# Side-chain swaps in a minibinder against a bacterial DUF5615 protein

The target is a bacterial DUF5615 domain-containing protein.

Target sequence: MNIFDENIPDTQRQLIKSWRIRIYQMGNDVGQKGIKDQEFLYFLLTKHKPVFFTRDLGFYKHHLCHPHYCLVCLAVTRDETAIFIRRLFNHPEFETFTKQMGTIIRVSHQGLYVWQRNVEQENFLSWSPNLSLAGL

Starting binder sequence: SQEEEDARAVAELLRVLAEFKRREDALEARGASQGELNALMAEKLDRVGDLIQGSSNPELLVRVLASQ

A model of the two together, with the target as the first chain:
Amino acid sequence: MNIFDENIPDTQRQLIKSWRIRIYQMGNDVGQKGIKDQEFLYFLLTKHKPVFFTRDLGFYKHHLCHPHYCLVCLAVTRDETAIFIRRLFNHPEFETFTKQMGTIIRVSHQGLYVWQRNVEQENFLSWSPNLSLAGL
Amino acid sequence: SQEEEDARAVAELLRVLAEFKRREDALEARGASQGELNALMAEKLDRVGDLIQGSSNPELLVRVLASQ
Repeated sequence: MNIFDENIPDTQRQLIKSWRIRIYQMGNDVGQKGIKDQEFLYFLLTKHKPVFFTRDLGFYKHHLCHPHYCLVCLAVTRDETAIFIRRLFNHPEFETFTKQMGTIIRVSHQGLYVWQRNVEQENFLSWSPNLSLAGL
Repeated sequence: SQEEEDARAVAELLRVLAEFKRREDALEARGASQGELNALMAEKLDRVGDLIQGSSNPELLVRVLASQ
């Protein structure tokens, strides 16, 4: 279940929908407006394989890892969020909800920075040459 | 019954929250490091997460959590 923070622009949400990717907006489609960060993580645990997309890098913390959700922190510009989300979904390591669970991912132009609960070191994954869709 | 399961789940959640509140207060009282506080938060997330994942009514538990 792809859950989008309110800080992702509407134009980007519409672009993702145009690719026939199902998304749910926090505060409209799911959840309550003004929910605190800790409460929000508990709310995610009520969902099936939830993936939360945000531009708030405050979620990029190792101690927030949990095996039953994924947090995606978008460290790209507002107008790039949709293309980088698609790029993430095409990355071999994160192409399914199951592969995404248990991670916190910081999405950047250089690649993916990843926390996993039982891995003490931050991992870095480059963008695959076959996923260099930025030339689209 | 669903009502009895819900009551047991809420009671268990409230007991767990009280345990973590005492542990959080103790860490803060002795000036614990951010690393110690983060470790306790991760443990709380795991314990509360297990209750939510094991519940037949997880939305009720989240509402209780929101009420503090």

Every structure and outcome here is a computed prediction, and none rests on a measured affinity.

## Helix 3 and the end of helix 2

The first mutant carries Ala66Leu in binder helix 3, where the alanine only grazes target Glu39. The modeled complex suggests that this swap leaves binding about the same as in the starting design. Leucine reaches target Ile35 and Glu39, but the added contact brings no evident benefit, and the starting sequence remains the working design.

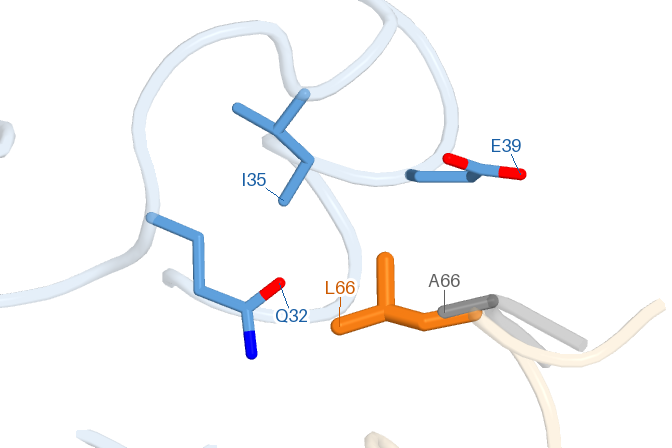
Ala66Leu is shown with target Gln32, Ile35 and Glu39, with the old side chain in gray, the new one in orange and target residues in blue. Here and below, any dashes link polar atoms that lie close in one sampled model; the discussion ignores those that don't recur across predictions.

Gln53Ile replaces a helix 2 glutamine that lies against target His68 and hydrogen-bonds to both that residue and the backbone of target Leu45. Here the prediction is that binding goes up. Isoleucine trades the hydrogen bonds for packing against the same residues, while binder Ile52 loses contact with target Thr46. A nonpolar side chain probably suits this patch because it costs less to strip of water than an amide. The swap joins the working design.

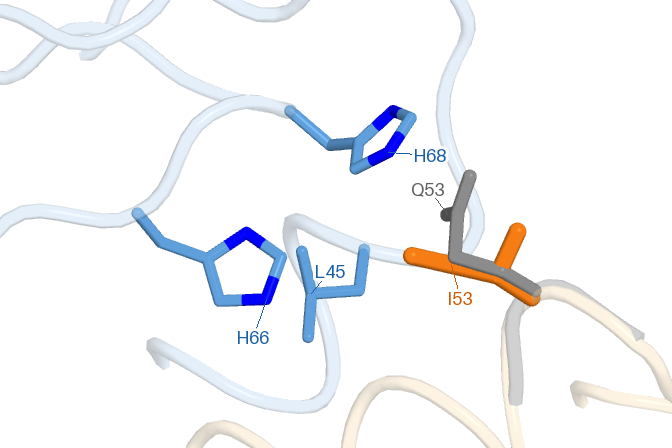
Gln53Ile is shown with target Leu45, His66 and His68.

Ala66Phe returns to the helix 3 alanine, which now rests against target Glu39. Given this swap, the binder will likely bind much as the working design does. The ring gains no partner beyond Glu39, which may explain why its bulk adds little. Alanine stays.

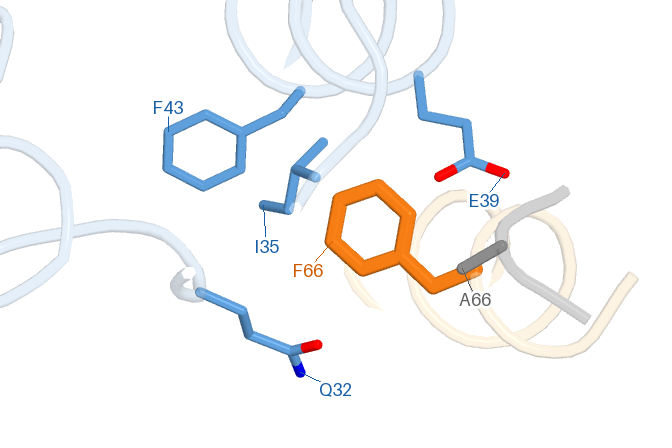
Ala66Phe is shown with target Gln32, Ile35, Glu39 and Phe43.

Asp46Ala+Ile52Asn alters two helix 2 residues: Asp46 forms a salt bridge with target Arg117, and Ile52 sits against target Tyr42 and Leu45. The likely effect is that binding gets far weaker. The mutant cannot be placed reliably on the target, so its contacts are unknown. A polar amide on a hydrophobic patch is a plausible cause, although this pair does not separate it from the loss of the aspartate. Neither swap is kept.

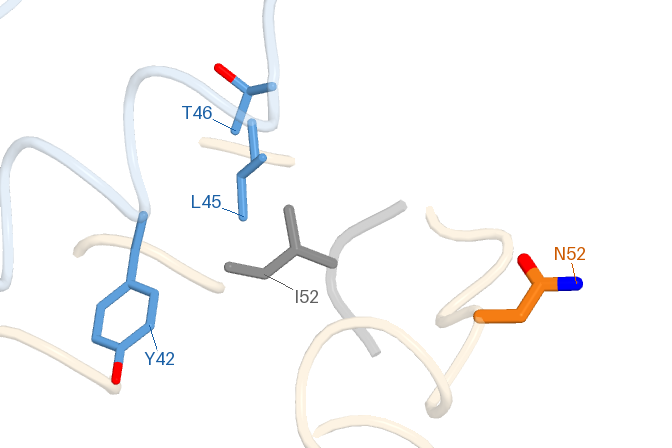
Ile52Asn is shown with target Tyr42, Leu45 and Thr46, with the mutant laid onto the earlier design's pose.

## Positions facing target His63, Thr46, His68 and Arg117

In Asn38Thr+Glu59Arg, the original helix 2 asparagine contacts target His63, and the helix 3 glutamate brushes target Thr46. For this mutant, the interface is predicted to bind far worse than the working design's. Thr38 still meets His63, while Arg59 brings a positive charge close to target Lys47. Repulsion may contribute, as may threonine's modest helix propensity, but the contacts alone do not explain so large a drop. The pair is set aside.

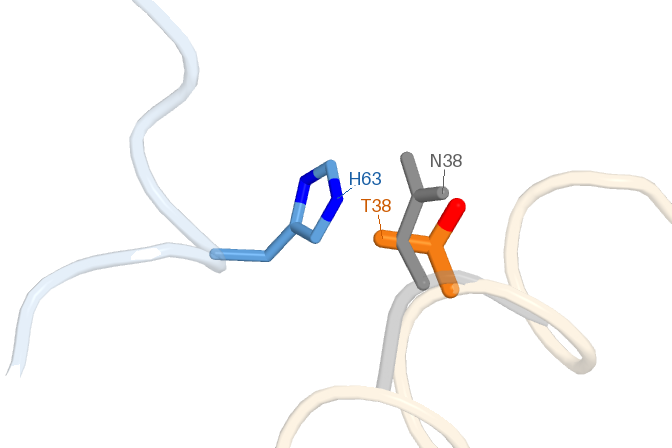
Asn38Thr is shown with target His63.

Gln34Lys+Ile53Leu changes helix 2 at Gln34, which has no lasting target contact, and at Ile53, which touches target Leu45 and His68. The model suggests that binding is about level with the working design. Lys34 also finds no steady partner, and Leu53 retains only the His68 contact. Nonpolar packing against that histidine may be enough at this position. Neither swap is carried forward.

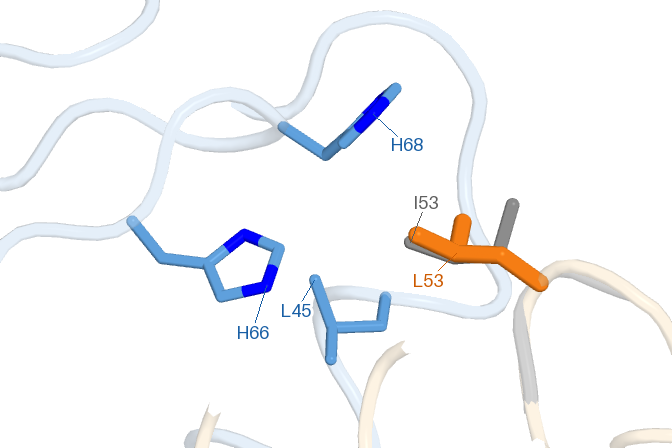
Ile53Leu is shown with target Leu45, His66 and His68.

Asn38Glu+Asp46Thr replaces the asparagine beside target His63 and the aspartate paired with target Arg117. The computed call is that binding stays flat. Glu38 keeps the His63 contact, and Thr46 makes a hydrogen bond to Arg117 in place of the salt bridge. A negative charge at binder position 46 therefore seems dispensable, unless the two swaps offset each other. The working design is unchanged.

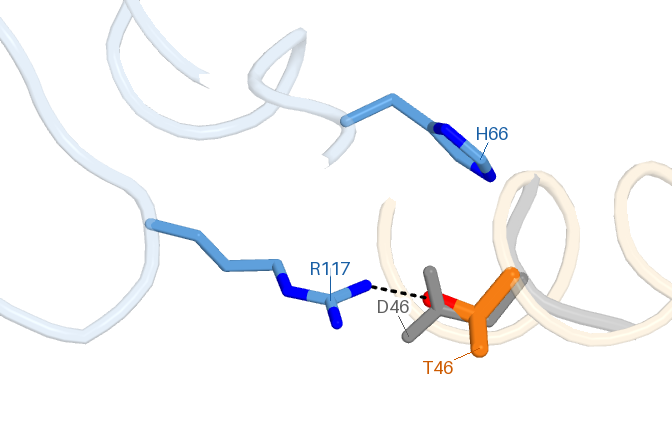
Asp46Thr is shown with target His66 and Arg117.

Asp46Phe+Ala66Ile exchanges the same salt-bridging aspartate, along with the helix 3 alanine next to target Glu39. With both swaps, the binder is expected to bind better than the working design. Phe46 lies against target His66, Pro67 and Arg117, whereas Ile66 makes only glancing contact with Glu39. An aromatic ring can cover histidine, proline and the flat face of arginine, which may help, but neither swap can be credited alone. Both enter the working design.

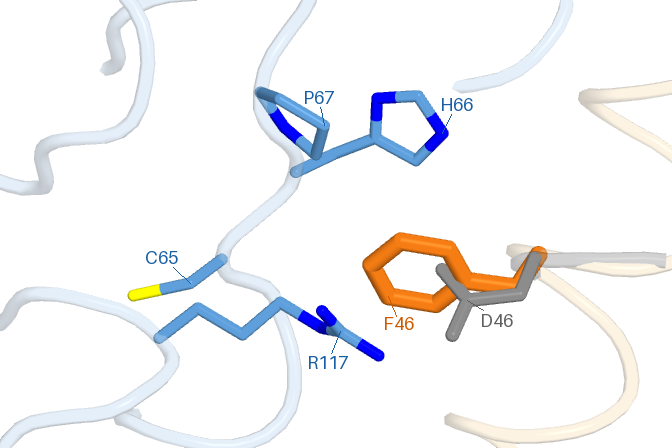
Asp46Phe is shown with target Cys65, His66, Pro67 and Arg117.

## Around target Tyr42 and His63

Leu65Phe enlarges a helix 3 residue that leans on target Tyr42. The likely result is binding that is neither stronger nor weaker. Phe65 touches target Glu39 as well as Tyr42, and a backbone hydrogen bond appears between binder Leu45 and that tyrosine. These additions bring no clear predicted gain, so the swap is not adopted.

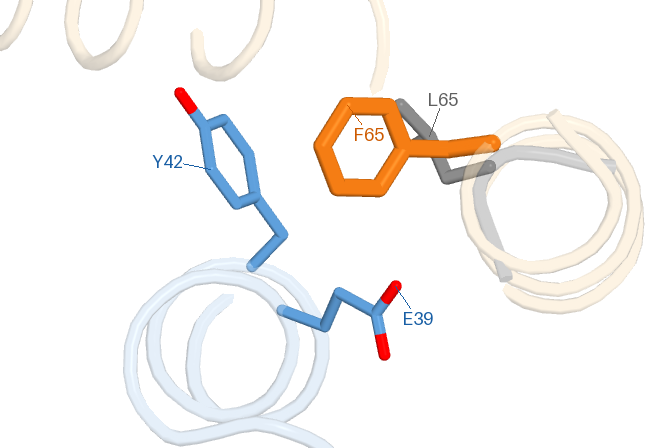
Leu65Phe is shown with target Glu39 and Tyr42.

Asn38Tyr puts an aromatic ring where the helix 2 asparagine meets target His63. For this mutant, the modeled interface binds about as well as the working design's. Tyrosine contacts the same histidine and picks up no other partner, which suggests that the extra size goes unused. Asn38 is retained.

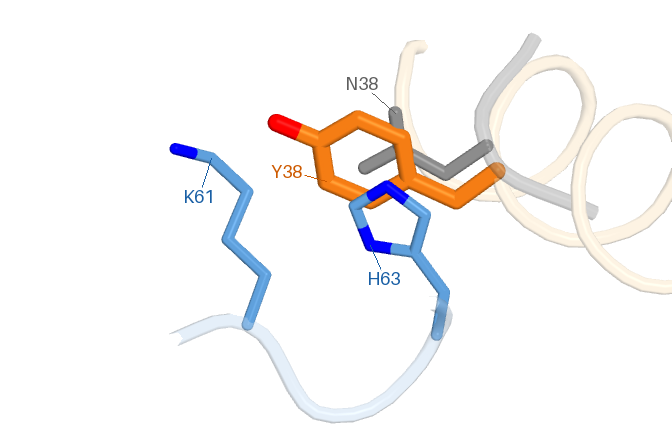
Asn38Tyr is shown with target Lys61 and His63.

Met41Asn, one turn along helix 2, replaces a methionine that also rests on target His63. The modeled complex indicates essentially no change in binding relative to the working design. The shorter, polar asparagine only skims target Gln38, His63 and Leu64. Methionine probably contributes little here, since its packing is so easily given up. The swap is not kept.

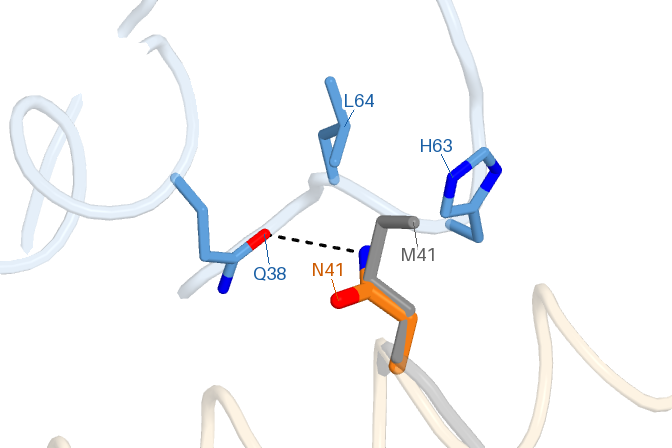
Met41Asn is shown with target Gln38, His63 and Leu64.

Met41Phe+Leu65Ile changes both the methionine on target His63 and the leucine on target Tyr42. The prediction for this pair is that binding goes up. Phe41 settles against a different set of target residues, Gln38, Leu41 and Leu64, while Ile65 stays on Tyr42. Burying a rigid ring against the target's leucines is a reasonable explanation, although the reshaped side chain at binder position 65 may share in the effect. The working design takes both swaps.

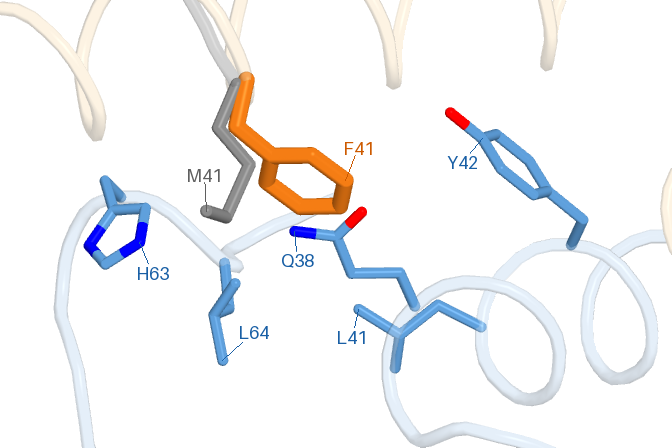
Met41Phe is shown with target Gln38, Leu41, Tyr42, His63 and Leu64.

## Near target Arg117 and Thr46

In Phe46His+Glu59Lys, the outgoing phenylalanine covers target His66, Pro67 and Arg117, and the glutamate lightly touches target Thr46. Given these swaps, the binder will likely bind no differently from the working design. His46 contacts His66 and Arg117, and hydrogen-bonds to Arg117 and the backbone of target Cys65. Lys59 sits close to the like charge of target Lys47, as Arg59 did, so that proximity alone seems insufficient to explain the Asn38Thr+Glu59Arg result. Neither swap is adopted.

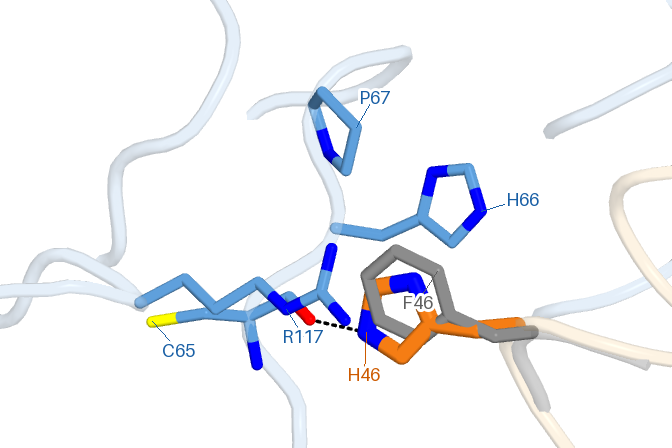
Phe46His is shown with target Cys65, His66, Pro67 and Arg117.

Phe46Ser removes the ring from target His66, Pro67 and Arg117 with no accompanying swap. The expected effect is that binding gets neither stronger nor weaker. Serine scarcely reaches Arg117, and the contacts do not explain why the lost packing costs so little. The result cautions against assigning the predicted gain from Asp46Phe+Ala66Ile to the ring. Phe46 remains in the working design.

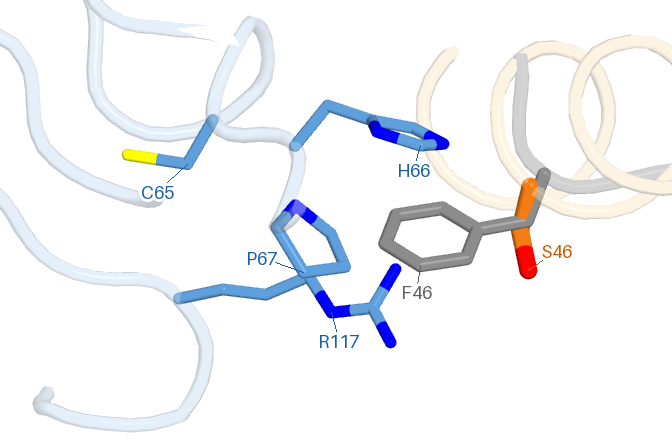
Phe46Ser is shown with target Cys65, His66, Pro67 and Arg117.

Glu59Thr removes a negative charge from helix 3, at a residue in marginal contact with target Thr46. This mutant's interface is predicted to bind about the same as the working design's. Threonine's contact with Thr46 is just as slight, consistent with a position at the rim of the site. Glu59 stays.

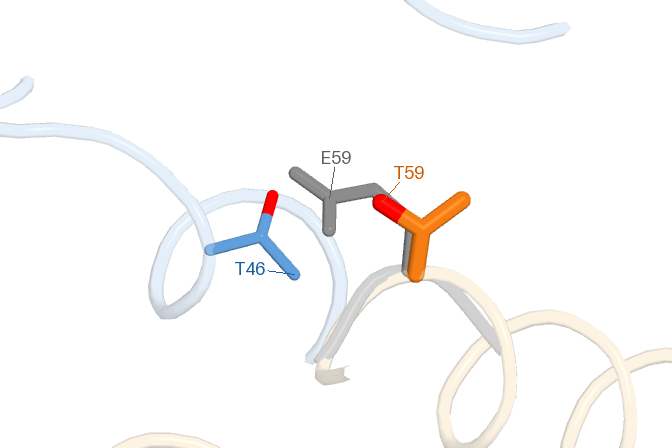
Glu59Thr is shown with target Thr46.

## Helix 1 and the length of helix 2

Ala18Gly+Asn38Asp alters a helix 1 alanine with no persistent target contact and the helix 2 asparagine beside target His63. The model suggests that the pair leaves binding where the working design has it. Gly18 likewise has no steady partner, and Asp38 keeps the His63 contact. Glycine often destabilizes helices, but no penalty is evident in this comparison. Neither swap is kept.

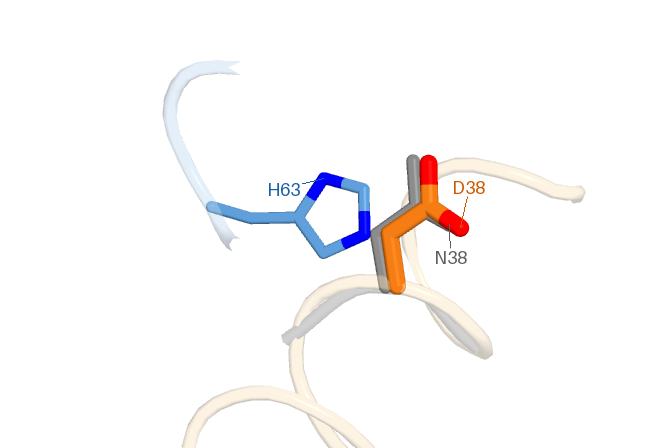
Asn38Asp is shown with target His63.

Ile53Leu, this time alone, replaces the isoleucine that lies against target Leu45 and His68. Here the predicted binding is flat. Leucine again holds His68 and lets go of target Leu45, supporting the inference that either aliphatic side chain can serve. The working design retains Ile53.

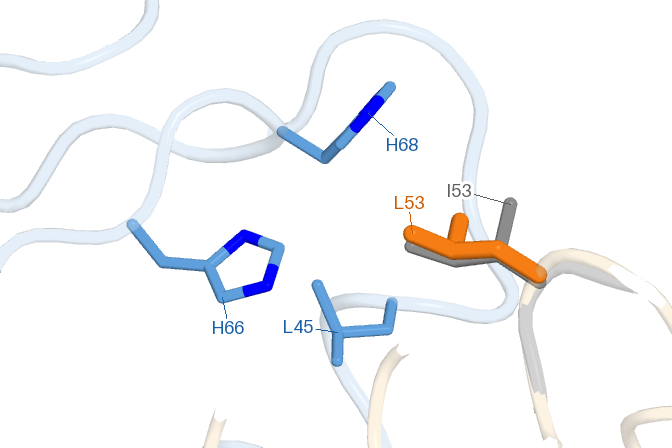
Ile53Leu is shown with target Leu45, His66 and His68.

Leu45Ile+Ile52Gln changes two helix 2 residues that share target Tyr42 as a partner. Binder Leu45 also touches target Leu64 and His66, and binder Ile52 also touches target Leu45. With this pair, the binder will likely bind far worse than the working design.

Ile45 contacts target Leu41, Tyr42, His66 and Tyr69, with a backbone hydrogen bond to His66, but no longer meets Leu64. Gln52 keeps the isoleucine's partners and hydrogen-bonds to the backbone of Tyr42. Elsewhere, binder Phe41 gains target His63, while binder Ile53, Val62 and Ile66 lose target Leu45, Tyr42 and Ile35, respectively. Such scattered changes suggest that the binder sits differently, perhaps because of the β-branched side chain at position 45, the polar amide at position 52, or both. The pair is not carried forward.

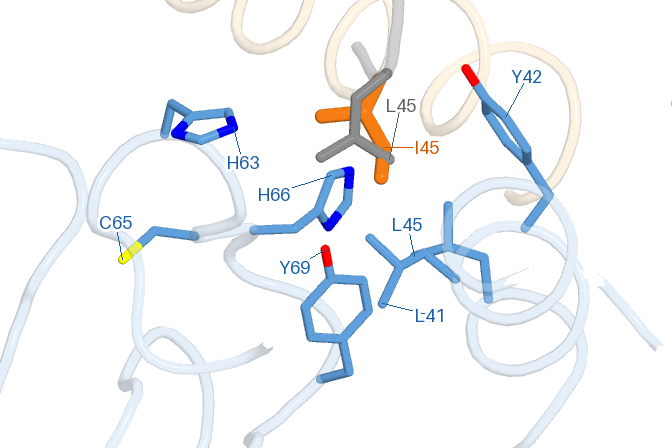
Binder Leu45Ile is shown with target Leu41, Tyr42, Leu45, His63, Cys65, His66 and Tyr69.

## The interface as a whole

The best design of the series carries Met41Phe+Asp46Phe+Gln53Ile+Leu65Ile+Ala66Ile. It is predicted to bind far better than the starting design, and its interface is modeled with confidence.

Final binder sequence: SQEEEDARAVAELLRVLAEFKRREDALEARGASQGELNALFAEKLFRVGDLIIGSSNPELLVRVIISQ

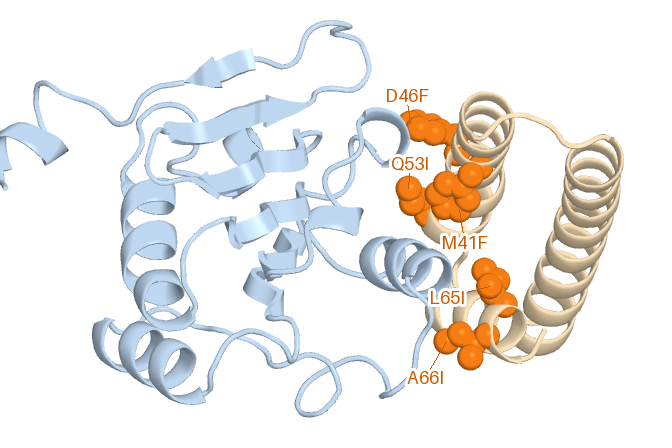
The whole final complex is shown with the target in pale blue, the binder in pale orange and the side chains that differ from the start as orange spheres.

The predictions favor a largely hydrophobic face, built from binder helices 2 and 3 and centered on target Tyr42. Binder Leu45, Val48, Ile52, Val62 and Ile65 all contact that tyrosine. Val62 also reaches target Phe43 and, together with binder Pro58, target Thr46. Binder positions 48, 58 and 62 are never varied, so the case for their compact nonpolar side chains rests on the modeled structure alone.

Around this center, the clearest preference is for an aliphatic residue at binder position 53, against target His68, where isoleucine ranks above glutamine and leucine does about as well as isoleucine. Phe41, against target Gln38, Leu41 and Leu64, is favored in combination with Ile65. Phe46 is favored in combination with Ile66, which meets target Gln32, Ile35 and Glu39 in the final model. Position 46 nevertheless accepts serine, so it appears to need neither a ring nor a salt bridge, and leucine or phenylalanine alone at position 66 brings no predicted gain. At the rim, binder position 38 tolerates glutamate, aspartate and tyrosine, and position 59 tolerates threonine and lysine, in the combinations tested.

The predictions argue against a polar amide at binder position 52, since both mutants that carry one fare far worse, although each includes a second swap. They also disfavor Asn38Thr+Glu59Arg, for reasons that remain unclear. Added contacts or hydrogen bonds do not by themselves improve predicted binding. The favored designs keep binder Leu45 and Ile52 on target Tyr42 and extend nonpolar packing onto the neighboring patches.